User: The target is a phosphotyrosine protein phosphatase I domain-containing protein from the Parcubacteria group. The site is mostly loops, mixing hydrophobic side chains with acidic ones and exposed backbone. How can an 88-residue minibinder satisfy all three?

The target: MEKHKIHLLFICTANVVRSPVAASLFEKSNKYEARSAGTSLSPDFPNATAVNQELIDWADEIIVMSEKEDHHATYLSTHFDLKDKKIKVLDIPNIYIVGIPEHQATLLQILKQKLAGYLDINK

The starting binder: SRQAFLAALAGRVAAGGPNVDEIAIRMVRDYLTAQGYSELVRRNVIAKIRFHLRRAAEATSDGERRERLREFISQLDRVLESLAKARQ

Modelled complex:
């Protein structure tokens, strides 16, 4: 019997820190399957994933890190057909650096809090 | 702080002048060296610098400032290369 998970697409700018860490929280989820992508990649990270229409179509829900600073939702609505999908905004600023352990820990704590409704923290 | 460094860097590059690229490259190299960053951290910090300078270039209505900022972004690869060679 095939199980269909709800598809979550996490969006940040470069797809280096914020969106990959968010997606990693769903690695063992029975309910959700997560992917991440970026709106404007950096040449310094060539293996990052650029958002595209195929990823937008794949997603059941789209969750972006920042509209105020990074304009993630505006970028998506301008460049893609969202097909009436709604975008959630987490308001997580672009201040976290990959490879700094305290940045990872702080970012994980904030993401767990903001995504608590998705993480089956029904305790 | 990183925000203060980014503002100073963008301002210095946009202002132009003799040796602007040499001065700005030194600012970035000194910043990364003073922080003691690993190679992975330096790459991500450079990516943040590119993003900041690109936004500064998009925000200015002055075409000469915009072009100077875009030109300097293209040279940031040289900072990472020089730091990698110095480590050898």
């Amino acid at each position: 019997m095939e199980k269909h998970k709800i598809h979550l697409l996490f969006i940040c700018t470069a797809n280096v820190v914020r969106s990959p860490v968010a997606a990693s929280l769903f690695e063992k989820s029975n309910k959700y399957e997560a992917r991440s992508a970026g709106t404007s990649l950096s040449p310094d990270f060539p293996n990052a994933t650029a958002v595209n229409q195929e990823l937008i179509d794949w997603a059941d829900e789209i969750i972006v890190m920042s509209e105020k600073e990074d304009h993630h939702a505006t970028y998506l609505s301008t460049h893609f057909d969202l097909k009436d999908k709604k975008i959630k905004v987490l308001d997580i600023p672009n201040i976290y650096i990959v490879g700094i352990p305290e940045h990872q820990a702080t970012l994980l704590q904030i993401l767990k809090q903001k995504l608590a409704g998705y993480l089956d923290i029904n305790k | 702080s990183r925000q203060a460094f980014l503002a100073a860097l963008a301002g210095r590059v946009a202002a132009g002048g003799p040796n602007v690229d040499e001065i700005a490259i030194r600012m970035v190299r000194d910043y990364l060296t003073a922080q003691g960053y690993s190679e992975l951290v330096r790459r991500n910090v450079i990516a943040k610098i590119r993003f900041h300078l690109r936004r500064a270039a998009e925000a200015t209505s002055d075409g000469e400032r915009r072009e100077r900022l875009r030109e300097f972004i293209s040279q940031l690869d040289r900072v990472l290369e020089s730091l990698a060679k110095a480590r050898q």

Advisor: It starts mainly with helix 3. Binder Leu40, Val41, Asn44 and Val45 cover a hydrophobic patch around target Phe45, Ile97 and Val98. Binder Lys48 hydrogen-bonds to target Asn94, and binder Arg50 pairs with target Asp44. However plausible, all structures and binding effects here are computed rather than measured. Each trial is compared with the parent sequence, the best design so far.

User: Is the R43K, I46F variant affinity-enhancing, affinity-reducing or neutral?

Advisor: Affinity-reducing, by prediction. On helix 3, Lys43 keeps the arginine's contact with target Phe45 and adds target Asp44, which binder position 46 only grazes with either side chain. Binder Ala47 loses target Phe45, a possible cost, but neither replacement can be singled out.

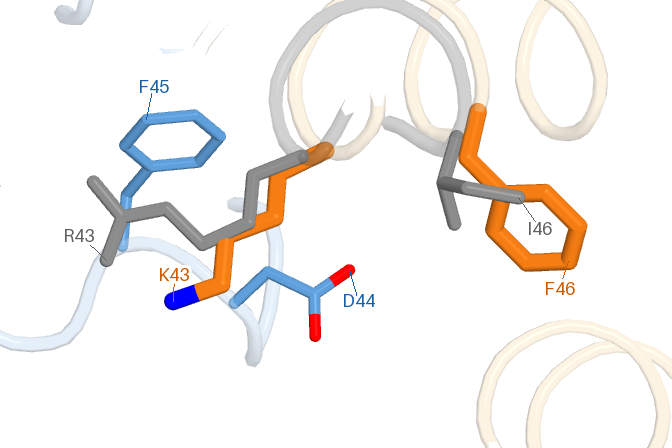
R43K and I46F beside target Asp44 and Phe45, with old side chains gray, new ones orange and target residues blue. Each close-up shows one of several predicted models, with close polar atoms joined by dashes; the description keeps to bonds found in a majority of the models.

User: Does L83I weaken or strengthen the association?

Advisor: It is predicted to weaken it. This helix 4 position makes no lasting target contact before or after, so the contacts offer no explanation.

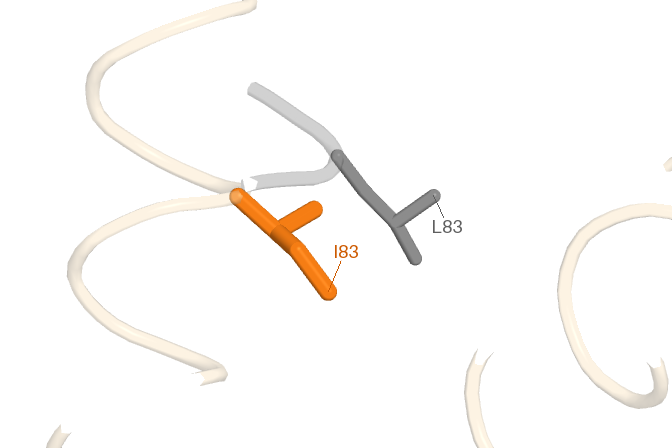
L83I, with the old binder laid onto the new pose and no target residue close enough to draw.

User: Is binding gained or reduced with N44M and K48R?

Advisor: Greatly reduced in the prediction. Binder Asn44 normally nestles against target Phe45, Ile97 and Val98, hydrogen-bonding to the Val98 backbone, while binder Lys48 bonds to target Asn94 and the Tyr96 backbone. The variant cannot be placed reliably, so its contacts are unknown.

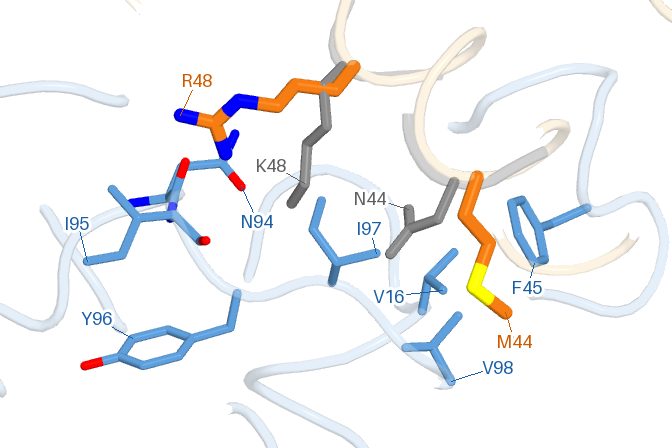
N44M and K48R laid onto the earlier pose, near target Phe45, Asn94, Tyr96 and Val98.

User: How would you classify K48R with R54M?

Advisor: As strongly affinity-reducing in the model, again without a trustworthy placement. Binder Arg54 only brushes target Ser40 and Leu41, so suspicion falls on the recurring K48R, though this trial doesn't isolate it.

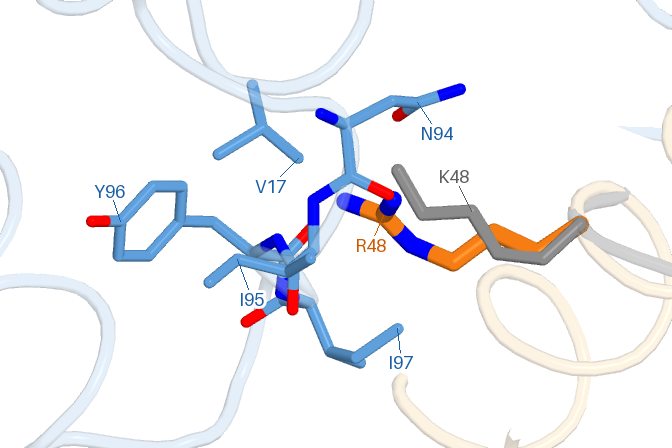
K48R laid onto the earlier pose, near target Asn94, Ile95, Tyr96 and Ile97.

User: Do K48Q and R50Q weaken or strengthen the association?

Advisor: They are expected to weaken it greatly, and no dependable pose emerges. Glutamine can hydrogen-bond but is uncharged, so it cannot reproduce binder Arg50's salt bridge to target Asp44, and it may be too short for binder Lys48's bonds. Either loss could matter.

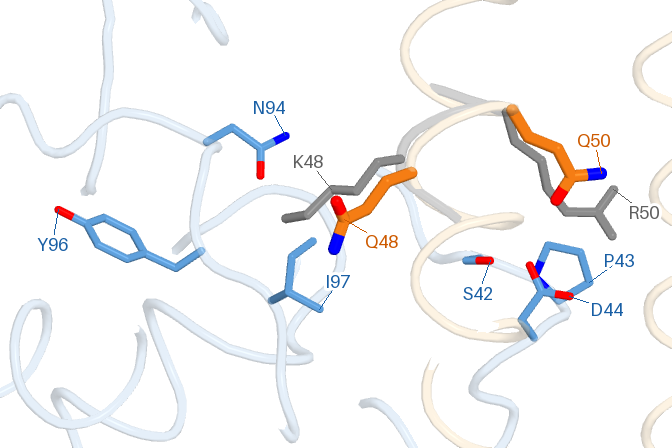
K48Q and R50Q laid onto the earlier pose, near target Pro43, Asp44, Asn94 and Tyr96.

User: Is binding gained or reduced with R43K and F51Y?

Advisor: Gained, as predicted, and both replacements enter the parent sequence. On helix 3, Tyr51 keeps phenylalanine's contact with target Thr13 and adds Ser40, polar neighbours that may suit its hydroxyl. Binder Lys43 hydrogen-bonds to the target Asp44 backbone. Binder Arg55 gains a bond to target His71, while binder Arg2 loses one to the target Ile95 backbone. This trial alone cannot divide the credit.

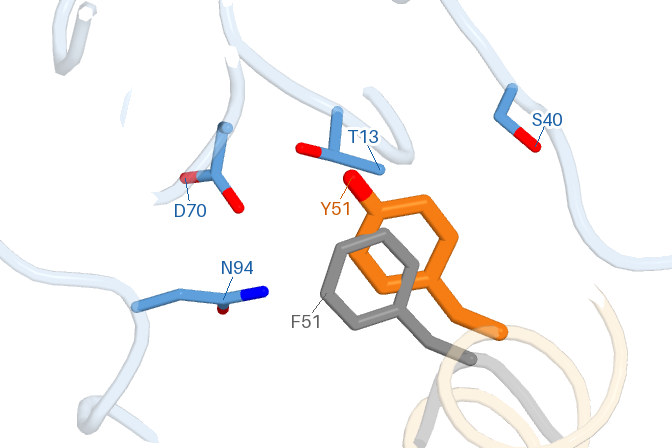
F51Y among target Thr13, Ser40, Asp70 and Asn94.

User: Classify the V41I, Q75N variant.

Advisor: Strongly affinity-reducing, by prediction. Binder Ile41 meets target Ile97, Gly99 and Ile100 just as valine does, binder position 75 has no stable target contact either way, and binder Arg2 even regains its bond. The contacts don't explain the drop.

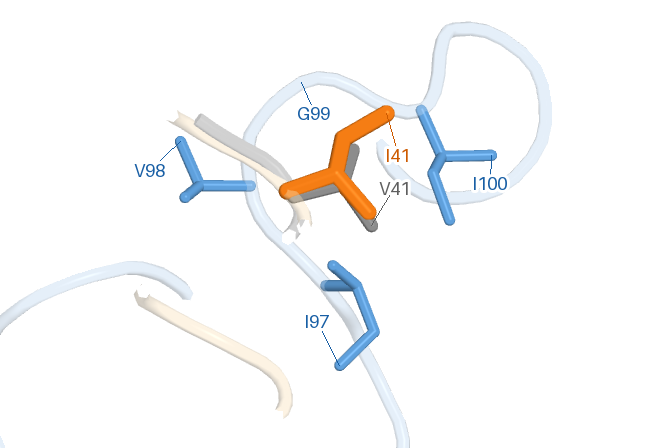
V41I beside target Ile97, Val98, Gly99 and Ile100.

User: Does D77Y weaken or strengthen the association?

Advisor: It strengthens it greatly in the model, and joins the parent sequence. Asp77, on binder helix 4, sits near the similarly negative target Asp44. Tyr77 has no persistent target contact, so the likely benefit is relief from repulsion.

Elsewhere, binder Lys48 settles against target Asn94, binder Arg50 reaches target Ser42, and binder Tyr51 hydrogen-bonds to the target Asp70 backbone. Binder Val41 leaves target Gly99, and binder Lys43 loses its backbone bond.

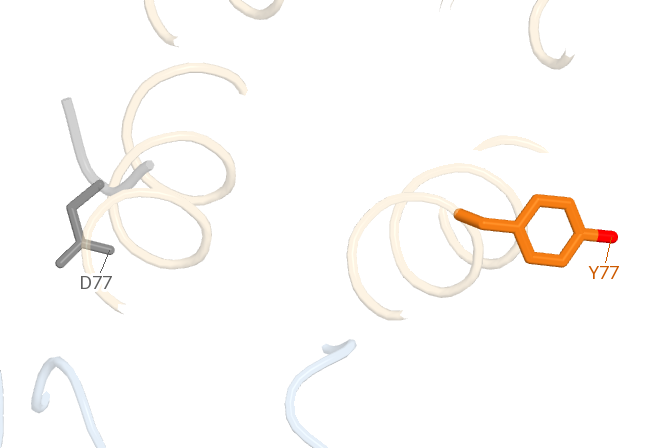
D77Y, with the old binder laid onto the new pose and no target residue near enough to show.

User: Is binding gained or reduced with L40F?

Advisor: Neither; predicted binding is about the same, and Leu40 stays. The ring trades leucine's contacts with target Phe45 and Val98 for Ile97 and Gly99. Binder Asn44 loses its bond to target Val98, while binder Tyr51 gains one to target His71, so gains and losses may cancel.

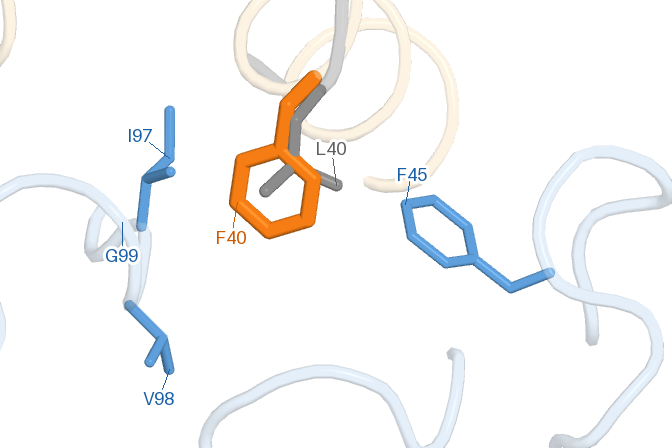
L40F beside target Phe45, Ile97, Val98 and Gly99.

User: Which class fits L40K with N44R?

Advisor: Strongly affinity-reducing, as computed. Binder Lys40 gives up leucine's hold on target Phe45 and Val98. Binder Arg44 keeps asparagine's contacts and adds target Val16, but binder Gln75 and Val79 lose target Asn94 and Ile97, respectively. Two new charges probably suit this hydrophobic patch poorly.

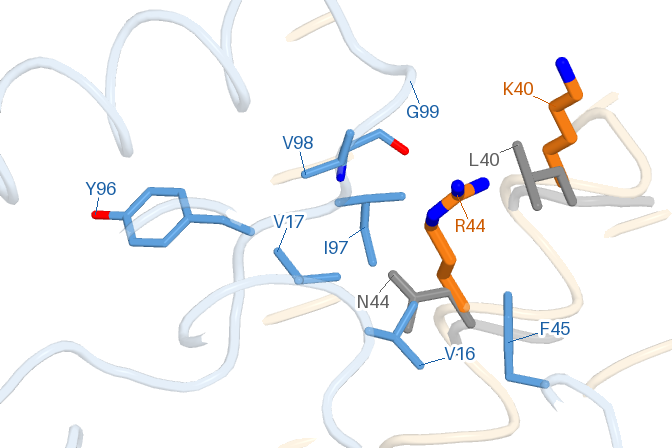
N44R and L40K near target Val16, Phe45, Ile97 and Val98.

User: Do N44M and Y51T weaken or strengthen the association?

Advisor: They are predicted to weaken it greatly. Binder Met44 adds target Val16 and Val17 but cannot make asparagine's bond to the Val98 backbone. Binder Thr51 keeps target Thr13 but loses Asp70, and binder Lys48 loses its bond to target Tyr96. Extra hydrophobic contact apparently doesn't repay the lost backbone bonds, though the two replacements aren't separated.

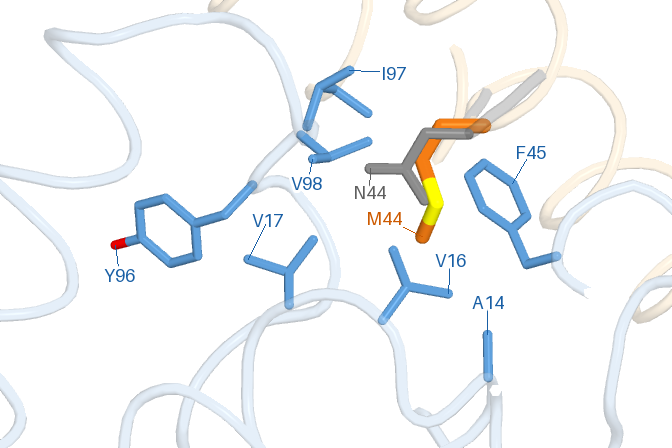
N44M among target Val16, Val17, Phe45, Ile97 and Val98.

User: Is binding gained or reduced with R50L and R78Y?

Advisor: Neither; modelled binding hardly moves, and the parent sequence stands. Binder Leu50 keeps target Ser42 but loses Pro43 and the Asp44 salt bridge. On helix 4, Tyr78 loses arginine's bridge to target Glu69 and only skims Ile95. These bridges may be worth little, or a new bond from binder Tyr51 to target His71 may compensate.

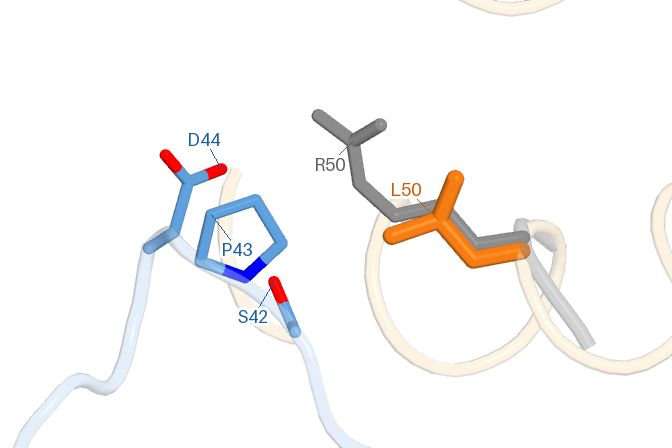
R50L beside target Ser42, Pro43 and Asp44.

User: Classify K48R on its own.

Advisor: Affinity-reducing, by prediction. Binder Arg48 keeps lysine's contacts and adds a bond to the target Asn94 backbone, yet binder Ala47 loses target Phe45. The bulkier guanidinium group may shift the helix, so an added hydrogen bond need not mean a better fit.

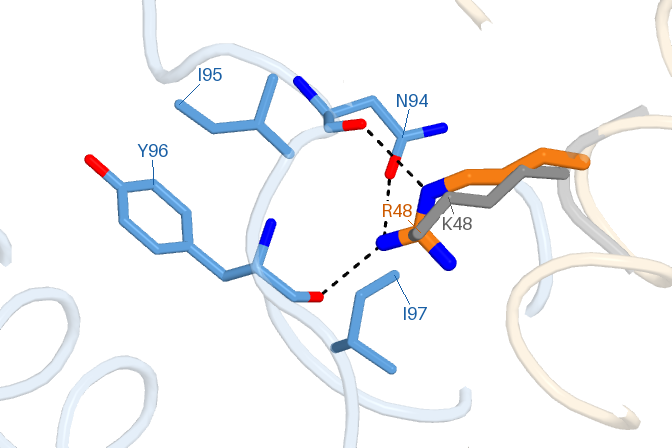
K48R beside target Asn94, Ile95, Tyr96 and Ile97.

User: Does the reversal K43R weaken or strengthen the association?

Advisor: Neither, in the model, so Lys43 stays. Both side chains rest against target Asp44 and Phae45. This suggests that F51Y supplies the earlier gain, although the parent sequence now also carries D77Y.

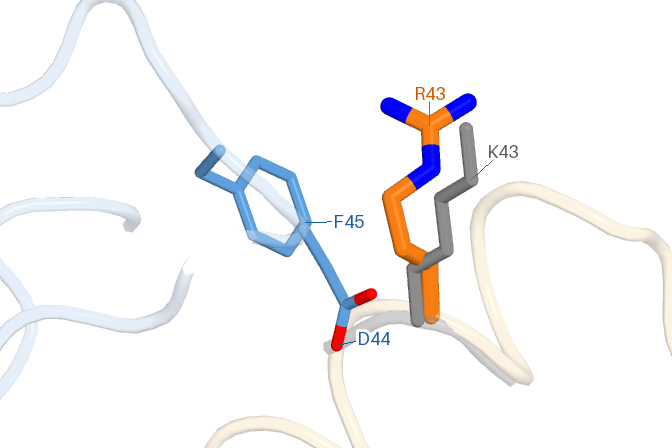
K43R beside target Asp44 and Phae45.

User: Is binding gained or reduced with R54S?

Advisor: Neither; it is predicted to be essentially unchanged, and Arg54 stays. This helix 3 arginine only grazes target Ser40, and serine makes no lasting contact, so there seems little to lose.

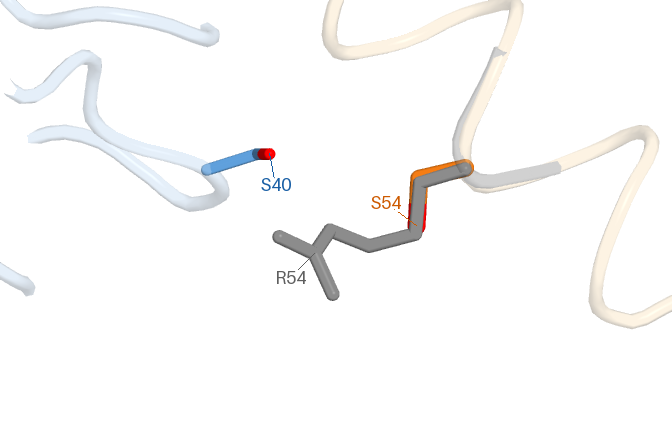
R54S near target Ser40.

User: How does Y51E with S82A classify?

Advisor: Neutral, as computed, so neither is kept. Binder Glu51 retains target Thr13 and exchanges the Asp70 backbone bond for one to Ser40. On helix 4, Ala82 loses serine's contact with target Ile95 and its side-chain bond to His103, but its backbone bond survives, and binder Leu83 gains contact with that histidine. The exchanges may balance.

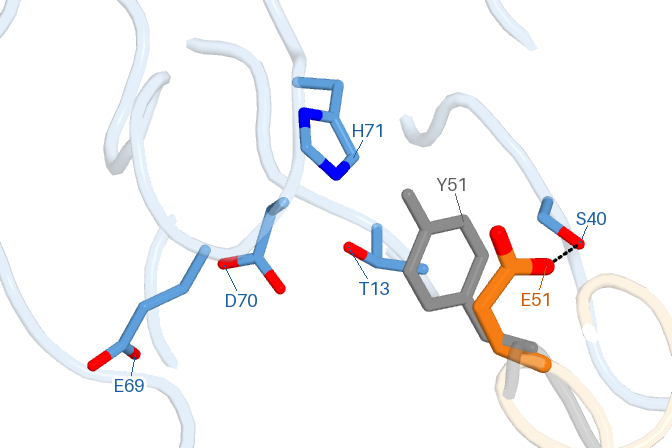
Y51E among target Thr13, Ser40, Glu69, Asp70 and His71.

User: Do K48A and Q75P weaken or strengthen the association?

Advisor: They are expected to weaken it. Binder Ala48 bonds to target Asn94 through its own backbone but loses Tyr96 and Ile97. Binder Pro75 drops glutamine's bond to the target Asn94 backbone and could distort helix 4. Binder Asn44 also loses target Phae45, and binder Arg50 its salt bridge. Either replacement could be responsible.

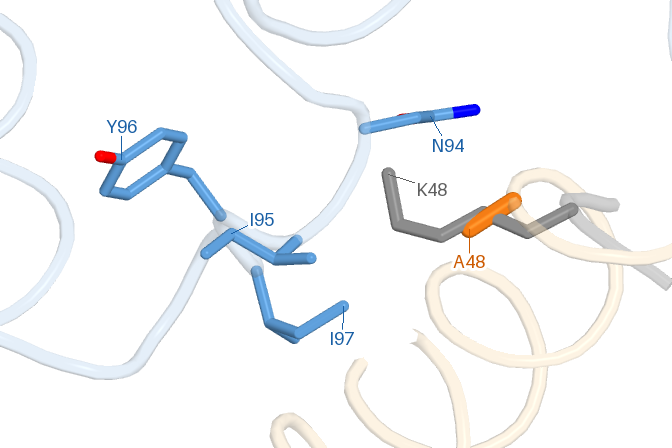
K48A beside target Asn94, Ile95, Tyr96 and Ile97.

User: Which design is best overall?

Advisor: The one carrying R43K, F51Y and D77Y, predicted to bind far better than the start, with a confidently modelled interface.

Its sequence: SRQAFLAALAGRVAAGGPNVDEIAIRMVRDYLTAQGYSELVRKNVIAKIRYHLRRAAEATSDGERRERLREFISQLYRVLESLAKARQ

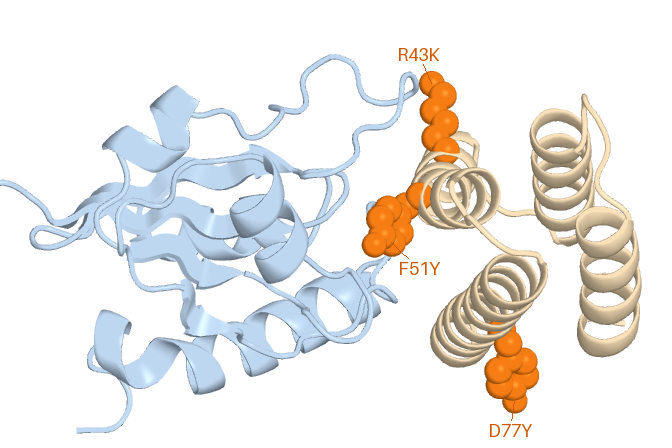
The final complex, with the target pale blue, the binder pale orange and side chains that differ from the start as orange spheres.

User: What does this target want from a binder?

Advisor: The predictions favor hydrophobic cover combined with hydrogen bonds to the loop backbone. Binder Leu40, Val41, Val45 and Ala47 on helix 3, with Val79 and Leu83 on helix 4, cover target Phe45, Ile95, Ile97, Val98 and Ile100. Among them, binder Asn44 bonds to target Val98, and binder Lys48 to target Asn94 and Tyr96, where even arginine does worse. Binder position 51 seems to suit a long side chain with a polar tip, such as tyrosine. Binder position 43 accepts lysine or arginine and 54 accepts serine, while 50, 78 and 82 tolerate the paired replacements tried.

The predictions disfavor an acid at binder position 77, near target Asp44, and isoleucine at binder position 83. Less certainly, since the evidence comes from pairs, they also disfavor positive charges at binder positions 40 and 44, methionine at 44, and changes to Val41 or Gln75.